# Fitting a nanobody to a HigA antidote protein

A largely helical surface that mixes aromatic and aliphatic side chains with polar and acidic ones poses a chemical problem: a binder has to cover the greasy parts without stranding polar groups away from water. Here that surface belongs to a HigA-family addiction module antidote protein from Acidaminococcus, and the binder is a nanobody. All structures and binding effects below are computed, not measured.

Target sequence: MSNTIVYEDGTAFHPGSYLEDLLDDWQMTPAQFAHKLGKPLETVDQLLAGEIPVDLELASKLEEATEISAAAWLNLQFMFDEKVEAHKK

Starting nanobody: ELQLVESGGGLVQAGGSLTVSCAASGDVESINVLGWSRQAPGKERELVAEITNEELILYADTVKGRFTISRDNAKNTLYLQMNSLKPEDTAMYYCAAYTLRVFRIYKHWGQGTQVTVSG

The two are predicted to dock like this:
């Protein structure tokens, strides 16, 4: 699954797209971030690819690793889910 | 530019109540999350409560059931109603906001308002 889904009326951005941009700014690899996050590299790869949702536990880990609050990460996930749901038949 | 101005702090007796406010002005349309953090002397700043633009609310365990976060979108004002106050709640209370611009998340802080709980 892609971390970005393009629709005719807009784009849905999975939280992984925001993480990708952050890691580019930091010049940090997914492996380095996995260590900082306290999660397996596979989890970070899945998050960056938009293949897993950000739940409360992951959002808390992201807060510790990024200084972006868990509420902000959860809200990004909510916004993604809402956009995807709006485009189902 | 986004500006955050807190008010309503003061001295209150243990067991009492106080409401602090945060007025947001400027680039308020990009606000994704509003929240309160606090810092007591000699301690690290800690998150107290947050509310998102989709009305998801999170509280720190230490204030659950005693504090209530809310917002008035017409006035662009964030509130924290603090009940059953304890001396341990004494701190400088800061308003914070996260804004989204394109793929970027930015954090903004207010100047703080002092809350002192005696007794």
């Amino acid at each position: 699954m892609s971390n970005t889904i393009v629709y005719e009326d807009g784009t849905a951005f999975h939280p992984g797209s925001y993480l990708e941009d952050l890691l580019d700014d930091w010049q940090m690899t997914p492996a380095q971030f996995a260590h900082k996050l306290g999660k397996p590299l596979e989890t970070v790869d899945q998050l960056l690819a938009g293949e897993i949702p950000v739940d409360l536990e992951l959002a808390s880990k992201l807060e510790e690793a990024t200084e972006i609050s868990a509420a902000a990460w959860l809200n990004l996930q909510f916004m993604f889910d809402e956009k995807v749901e709006a485009h189902k038949k | 530019e986004l500006q955050l101005v807190e008010s309503g702090g003061g001295l209150v007796q243990a067991g009492g109540s106080l409401t602090v406010s945060c007025a947001a002005s400027g680039d308020v349309e990009s606000i994704n999350v509003l929240g309160w953090s606090r810092q007591a002397p000699g301690k690290e700043r800690e998150l107290v409560a947050e509310i998102t633009n989709e009305e998801l609310i999170l509280y720190a365990d230490t204030v659950k059931g005693r504090f209530t976060i809310s917002r008035d979108n017409a006035k662009n004002t964030l509130y924290l109603q603090m009940n059953s106050l304890k001396p341990e709640d004494t701190a400088m209370y800061y308003c914070a906001a996260y804004t989204l611009r394109v793929f970027r998340i930015y954090k903004h802080w207010g100047q703080g308002t002092q809350v002192t709980v005696s007794g």

Numbering is sequential along each chain and follows no antibody scheme. The starting design, which has no reliably modelled position on the target, is the first running best.

## Round 1: L to F at position 56

What does an aromatic ring do in place of this CDR2 leucine?

Prediction: The variant ranks lower than the start, so leucine stays. Neither design can be placed on the target with confidence, which leaves no contacts to explain the difference.

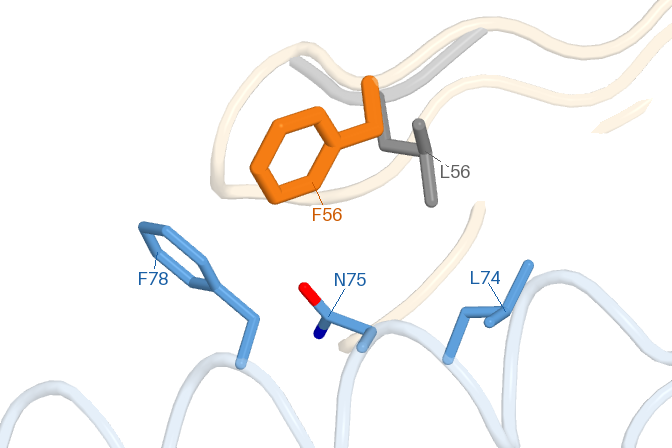
L to F at binder position 56, with the old side chain in gray, the new one in orange, and target L74, N75 and F78 in blue. These views use one predicted model apiece and draw its polar contacts as dashes; the description keeps to bonds found in a majority of the models.

## Round 2: R to K at position 104

Does it matter which positive side chain occupies this CDR3 position?

Prediction: Lysine scores above arginine and enters the running best. The complex now has a credible model, in which binder K104 forms salt bridges with target D21 and D25. These aspartates lie about a helical turn apart, so a single ammonium group can reach both. Without a dependable starting structure, the reason for lysine's advantage is unclear.

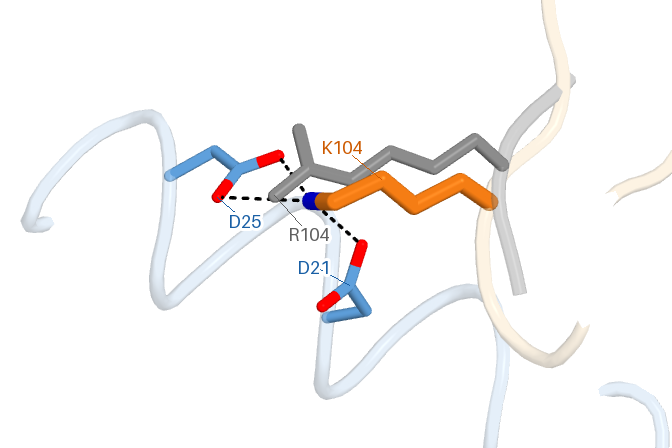
R to K at binder position 104, beside target D21 and D25.

## Round 3: F to L at position 103

How does the design fare when the neighbouring CDR3 ring becomes a smaller, branched side chain?

Prediction: It is predicted to bind more tightly, and the mutation is carried forward. Phenylalanine lies against target F13 and D21, while leucine also reaches S17 and Y18. Binder I105 gains contact with target Y18, although binder V102 loses its backbone hydrogen bond to that tyrosine. The smaller residue may let the loop settle more comfortably.

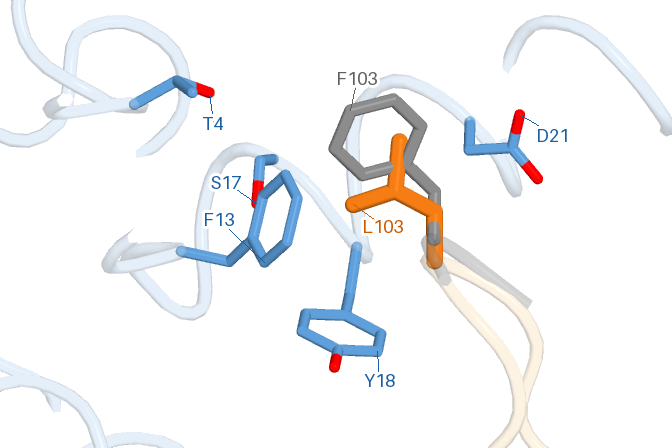
F to L at binder position 103, with target F13, S17, Y18 and D21.

## Round 4: L to Y at position 56

What happens with a hydroxyl-bearing ring at this CDR2 position?

Prediction: Tyrosine is expected to hurt, and leucine is kept. Both residues rest against target L74, so the extra bulk brings no new partner. Together with the phenylalanine result, this suggests that an aliphatic side chain fits here better than a ring.

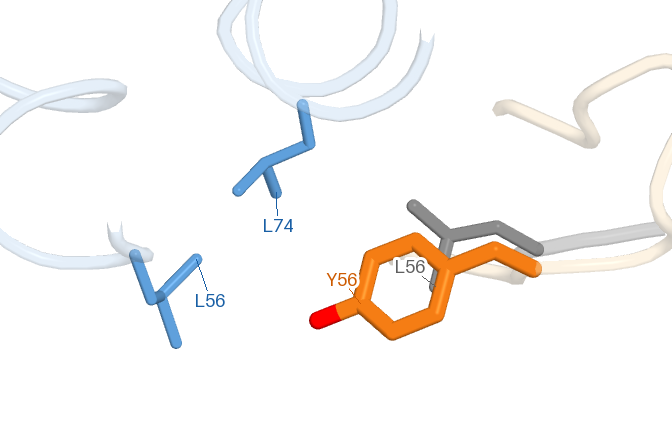
L to Y at binder position 56, near the target's own L56 and L74.

## Round 5: E to N at position 54

What follows from exchanging an acid in CDR2 for a shorter, neutral amide?

Prediction: The mutation is predicted to strengthen binding and joins the running best. Asparagine keeps glutamate's contact with target F78 and adds a hydrogen bond to target N75. The gain could come from that bond, or from removing a charge that is costly to hold against an aromatic surface.

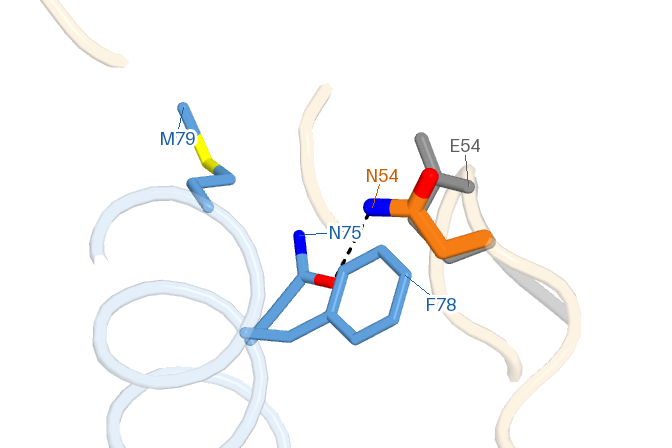
E to N at binder position 54, with target N75, F78 and M79.

## Round 6: T to I at position 52

Threonine and isoleucine both branch at the beta carbon, so how do they compare in CDR2?

Prediction: Isoleucine scores far below the running best and is dropped. Binder T52 sits against target A71 and N75 and hydrogen-bonds to the latter, whereas the variant has no trustworthy bound arrangement. Isoleucine is larger and lacks the hydroxyl, so crowding, lost polarity or both may be responsible.

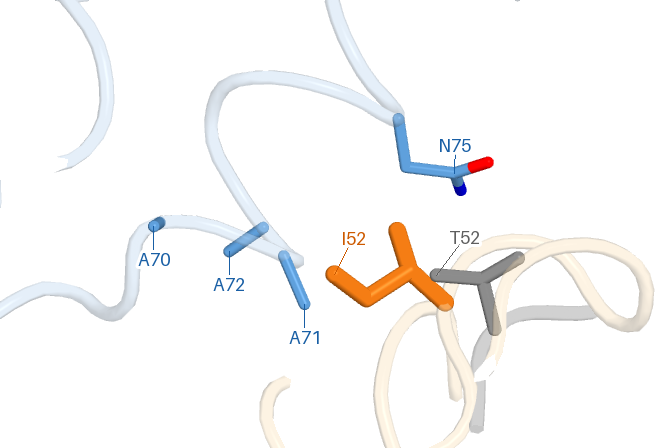
T to I at binder position 52, laid onto the earlier design's pose, with target A70, A71, A72 and N75.

## Round 7: L to K at position 100

What is the effect of a positive charge in place of this CDR3 leucine?

Prediction: The variant is predicted to bind much more weakly, so leucine remains. Leucine touches target L76 and M79. Lysine keeps those partners and both touches and hydrogen-bonds to target Y18, while binder I105 picks up target L76. The added contacts do not explain the drop. A plausible cause is the cost of stripping water from a charged group in a hydrophobic patch.

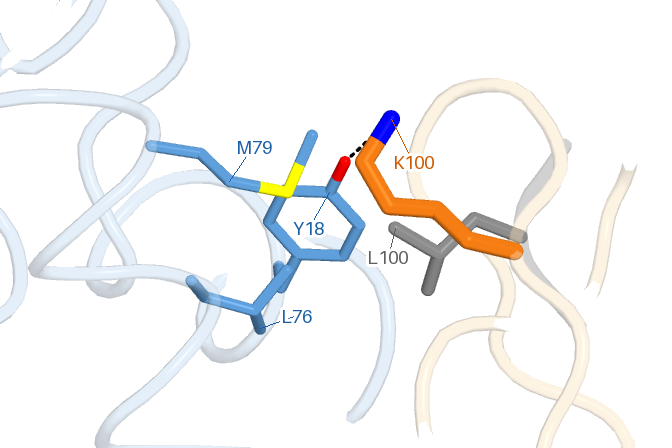
L to K at binder position 100, among target Y18, L76 and M79.

## Round 8: L to P at position 100

How does the same position respond to proline, which restricts the backbone?

Prediction: The two designs rank about level, and the running best is unchanged. Proline keeps target L76 and trades M79 for Y18. Binder V33 and I105 gain contacts with target N75 and L76 respectively, while binder T52 loses its hydrogen bond to N75. These shifts may roughly cancel, and tolerance of another nonpolar residue fits the idea that lysine's problem is its charge.

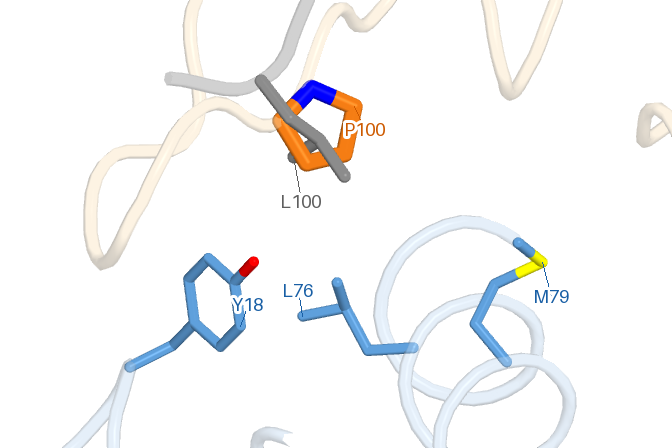
L to P at binder position 100, with target Y18, L76 and M79.

## Round 9: I to T at position 105

What happens when this CDR3 residue becomes smaller and more polar?

Prediction: Threonine is expected to hurt badly and is not kept. Binder I105 nestles against target Y18 and I68, and with threonine the nanobody's placement becomes uncertain. Isoleucine probably provides a hydrophobic anchor between a target helix and loop that threonine cannot match.

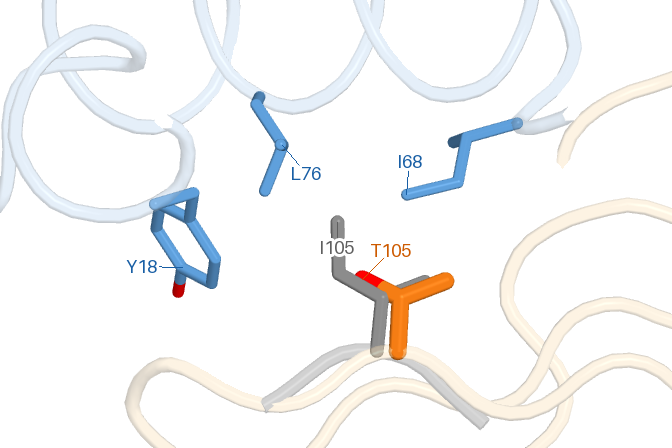
I to T at binder position 105, with target Y18, I68 and L76.

## Round 10: L to S at position 103

How does a small hydroxyl side chain compare with leucine here in CDR3?

Prediction: Serine scores about the same, so leucine stays. Serine still touches target F13 and S17, gives up Y18, and hydrogen-bonds to D21. Binder V102 gains contact with target F13 and regains its backbone bond to Y18.

Against this, binder V33 leaves target A71, binder T52 loses its bond to target N75, and binder K104 loses its salt bridge to target D21. The even result suggests that a large hydrophobic side chain is dispensable at position 103.

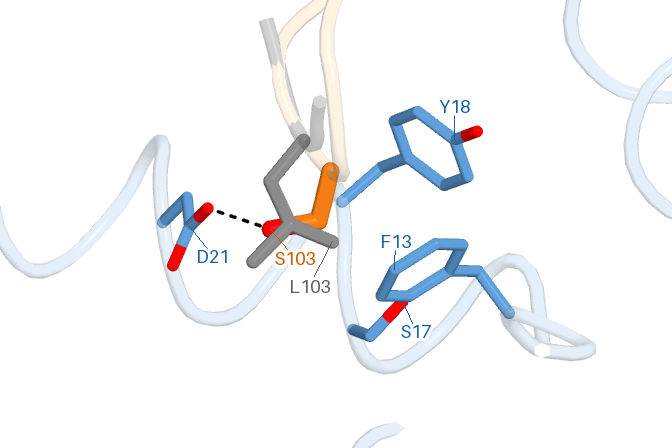
L to S at binder position 103, with target F13, S17, Y18 and D21.

## Round 11: K to R at position 104

With positions 54 and 103 now changed, what does restoring arginine do?

Prediction: It is predicted to weaken binding, and lysine is retained. Arginine also forms salt bridges with target D21 and D25, but lacks lysine's close packing against D21, and the hydrogen bond from binder T52 to target N75 disappears. Lysine ranks higher in both backgrounds, which points to side-chain shape, since the charge is the same.

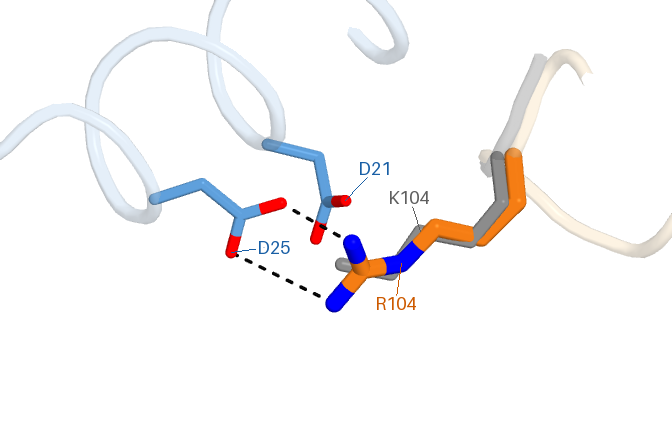
K to R at binder position 104, beside target D21 and D25.

## Round 12: L to P at position 103

What does proline's closed ring do at this point in CDR3?

Prediction: The variant ranks higher and becomes the running best. Where leucine touches target F13, S17, Y18 and D21, proline touches only D21, and binder V102 takes up contact with F13. The contacts alone do not account for the gain. Proline may favor a loop shape that presents its neighbours well.

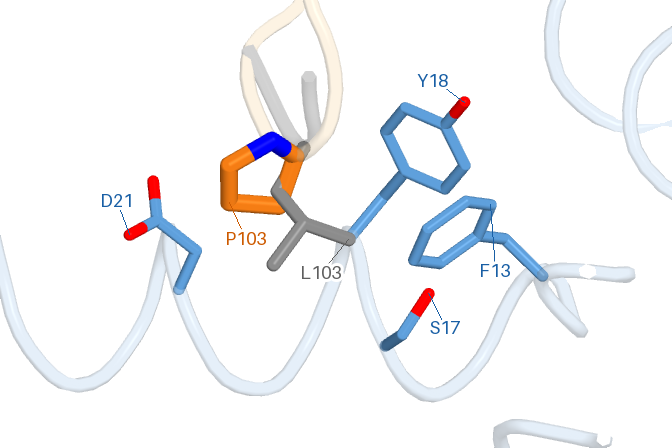
L to P at binder position 103, with target F13, S17, Y18 and D21.

## Round 13: N to D at position 32

Does it matter if this CDR1 amide becomes an acid of similar shape?

Prediction: The ranking hardly moves, and asparagine stays. Either residue hydrogen-bonds to target N75. Both carry an oxygen that can accept such a bond, which may be why they are interchangeable here.

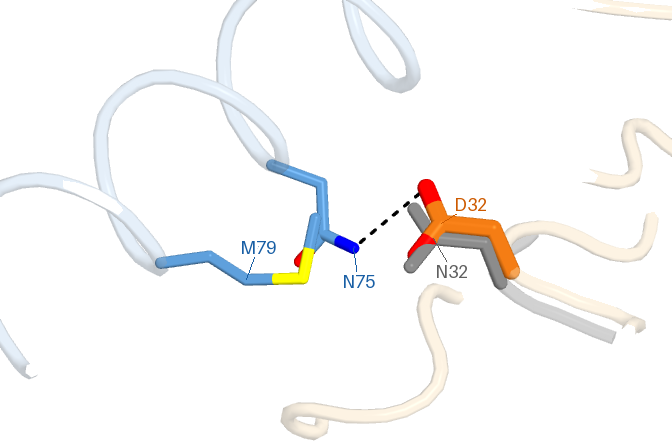
N to D at binder position 32, near target N75 and M79.

## Round 14: P to Y at position 103

How does a large aromatic residue compare with the CDR3 proline?

Prediction: Tyrosine scores below proline, which is kept. It adds target F13 and S17 to the D21 contact and restores the backbone bond from binder V102 to target Y18, while binder T52 loses its bond to target N75. Phenylalanine also trails a smaller residue here, so aromatic bulk may suit this loop poorly despite the surface it covers.

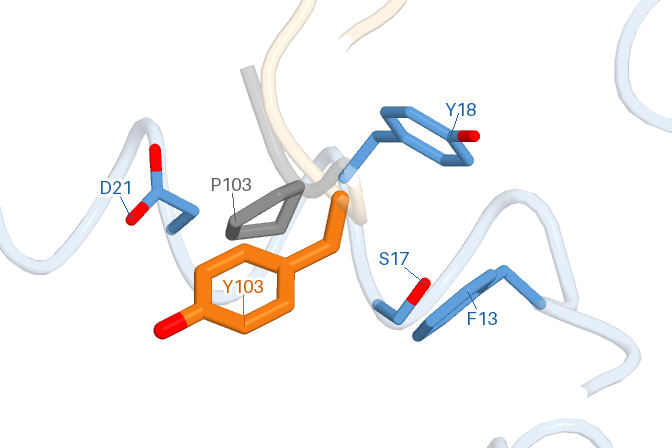
P to Y at binder position 103, with target F13, S17, Y18 and D21.

## Round 15: Y to R at position 98

What comes of replacing this CDR3 tyrosine with a long, positive side chain?

Prediction: The variant ranks far lower and is set aside. Binder Y98 hydrogen-bonds to the backbone of target E67 and S69 and lies against I68, S69 and A72. With arginine, no convincing model of the complex emerges. A rigid ring tipped with a hydroxyl seems to fit this target loop in a way that a flexible cation cannot.

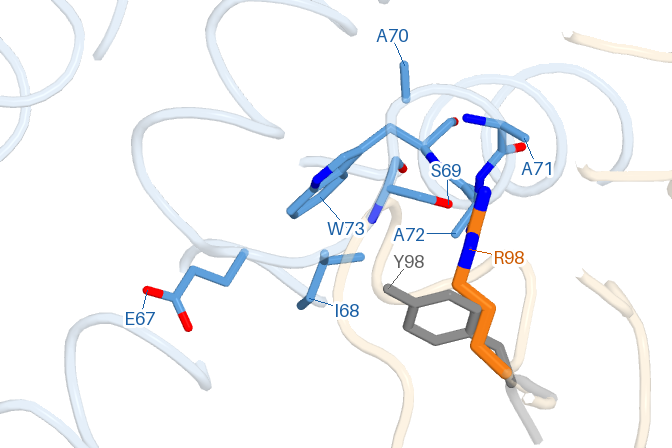
Y to R at binder position 98, laid onto the earlier design's pose, with target residues E67 through W73.

## Round 16: N to F at position 54

What if the CDR2 amide gives way to a nonpolar ring?

Prediction: Modelled binding is essentially unchanged, and asparagine remains. Phenylalanine loses the hydrogen bond to target N75, keeps F78 and adds M79, so packing may make up for the bond. Because these very different neutral residues do about equally well, glutamate's charge looks like its likeliest drawback.

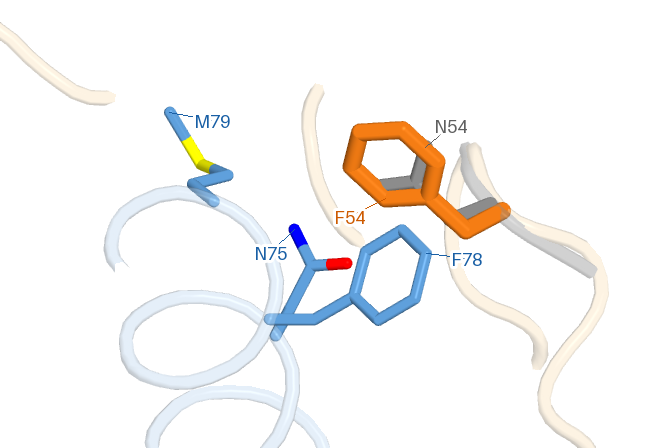
N to F at binder position 54, with target N75, F78 and M79.

## Round 17: L to F at position 100

How does this CDR3 position respond to a larger, aromatic side chain?

Prediction: Phenylalanine is expected to help and is carried forward. It keeps leucine's contacts with target L76 and M79 and extends to Y18, A72 and N75. Binder V33 gains target N75, and binder I105 gains target L76.

Binder N32 and T52 lose their hydrogen bonds to target N75, and binder Y98 loses its bond to the backbone of target E67. Fuller coverage of the hydrophobic patch appears to outweigh these losses.

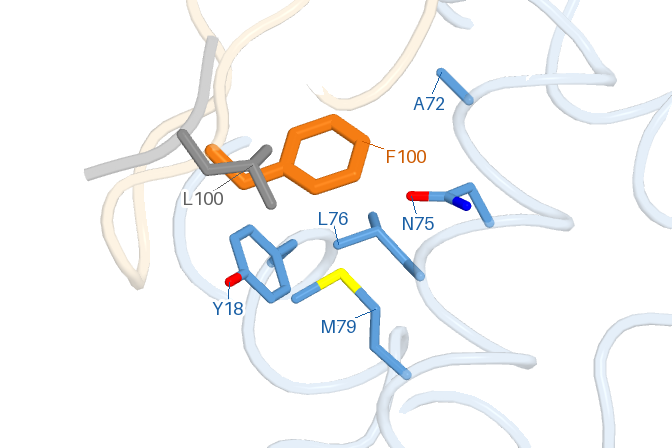
L to F at binder position 100, with target Y18, A72, N75, L76 and M79.

## The resulting design

The best design overall differs from the start by E to N at position 54, L to F at position 100, F to P at position 103 and R to K at position 104. It scores far above the start, and its interface is modelled with confidence.

Final nanobody: ELQLVESGGGLVQAGGSLTVSCAASGDVESINVLGWSRQAPGKERELVAEITNNELILYADTVKGRFTISRDNAKNTLYLQMNSLKPEDTAMYYCAAYTFRVPKIYKHWGQGTQVTVSG

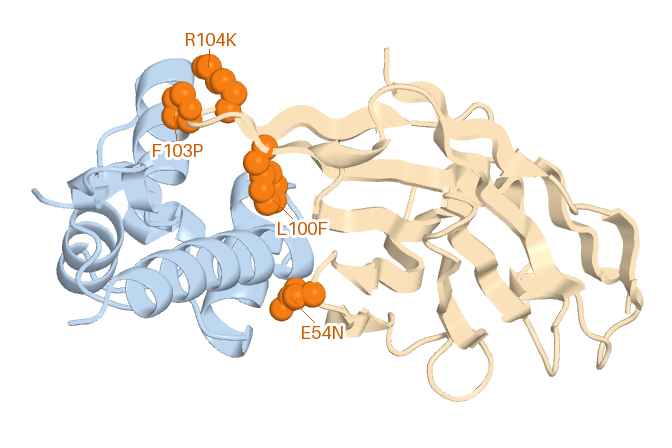
The whole final complex, with the target in pale blue, the binder in pale orange and the side chains that differ from the start as orange spheres.

## What this target wants from a binder

In CDR3, the predictions favor a hydrophobic core. Binder Y98 fits against target I68, S69 and A72, binder F100 covers the patch around target L76 and M79, and binder I105 spans target Y18, I68 and L76. Beside this core, they favor lysine at position 104 to pair with target D21 and D25, preceded by proline at position 103.

In CDR2, they favor the small, polar T52 against target A71 and N75, a neutral residue at position 54 beside target F78, and leucine at position 56 against target L74. Position 32 in CDR1 accepts either asparagine or aspartate.

The largest predicted penalties come from a positive side chain at binder position 98 or 100, threonine at 105 and isoleucine at 52. Aromatic rings at 56 or 103, glutamate at 54 and arginine at 104 are also disfavored. Across these variants, matching a side chain's size and polarity to its surroundings is a better guide to predicted binding than adding contacts.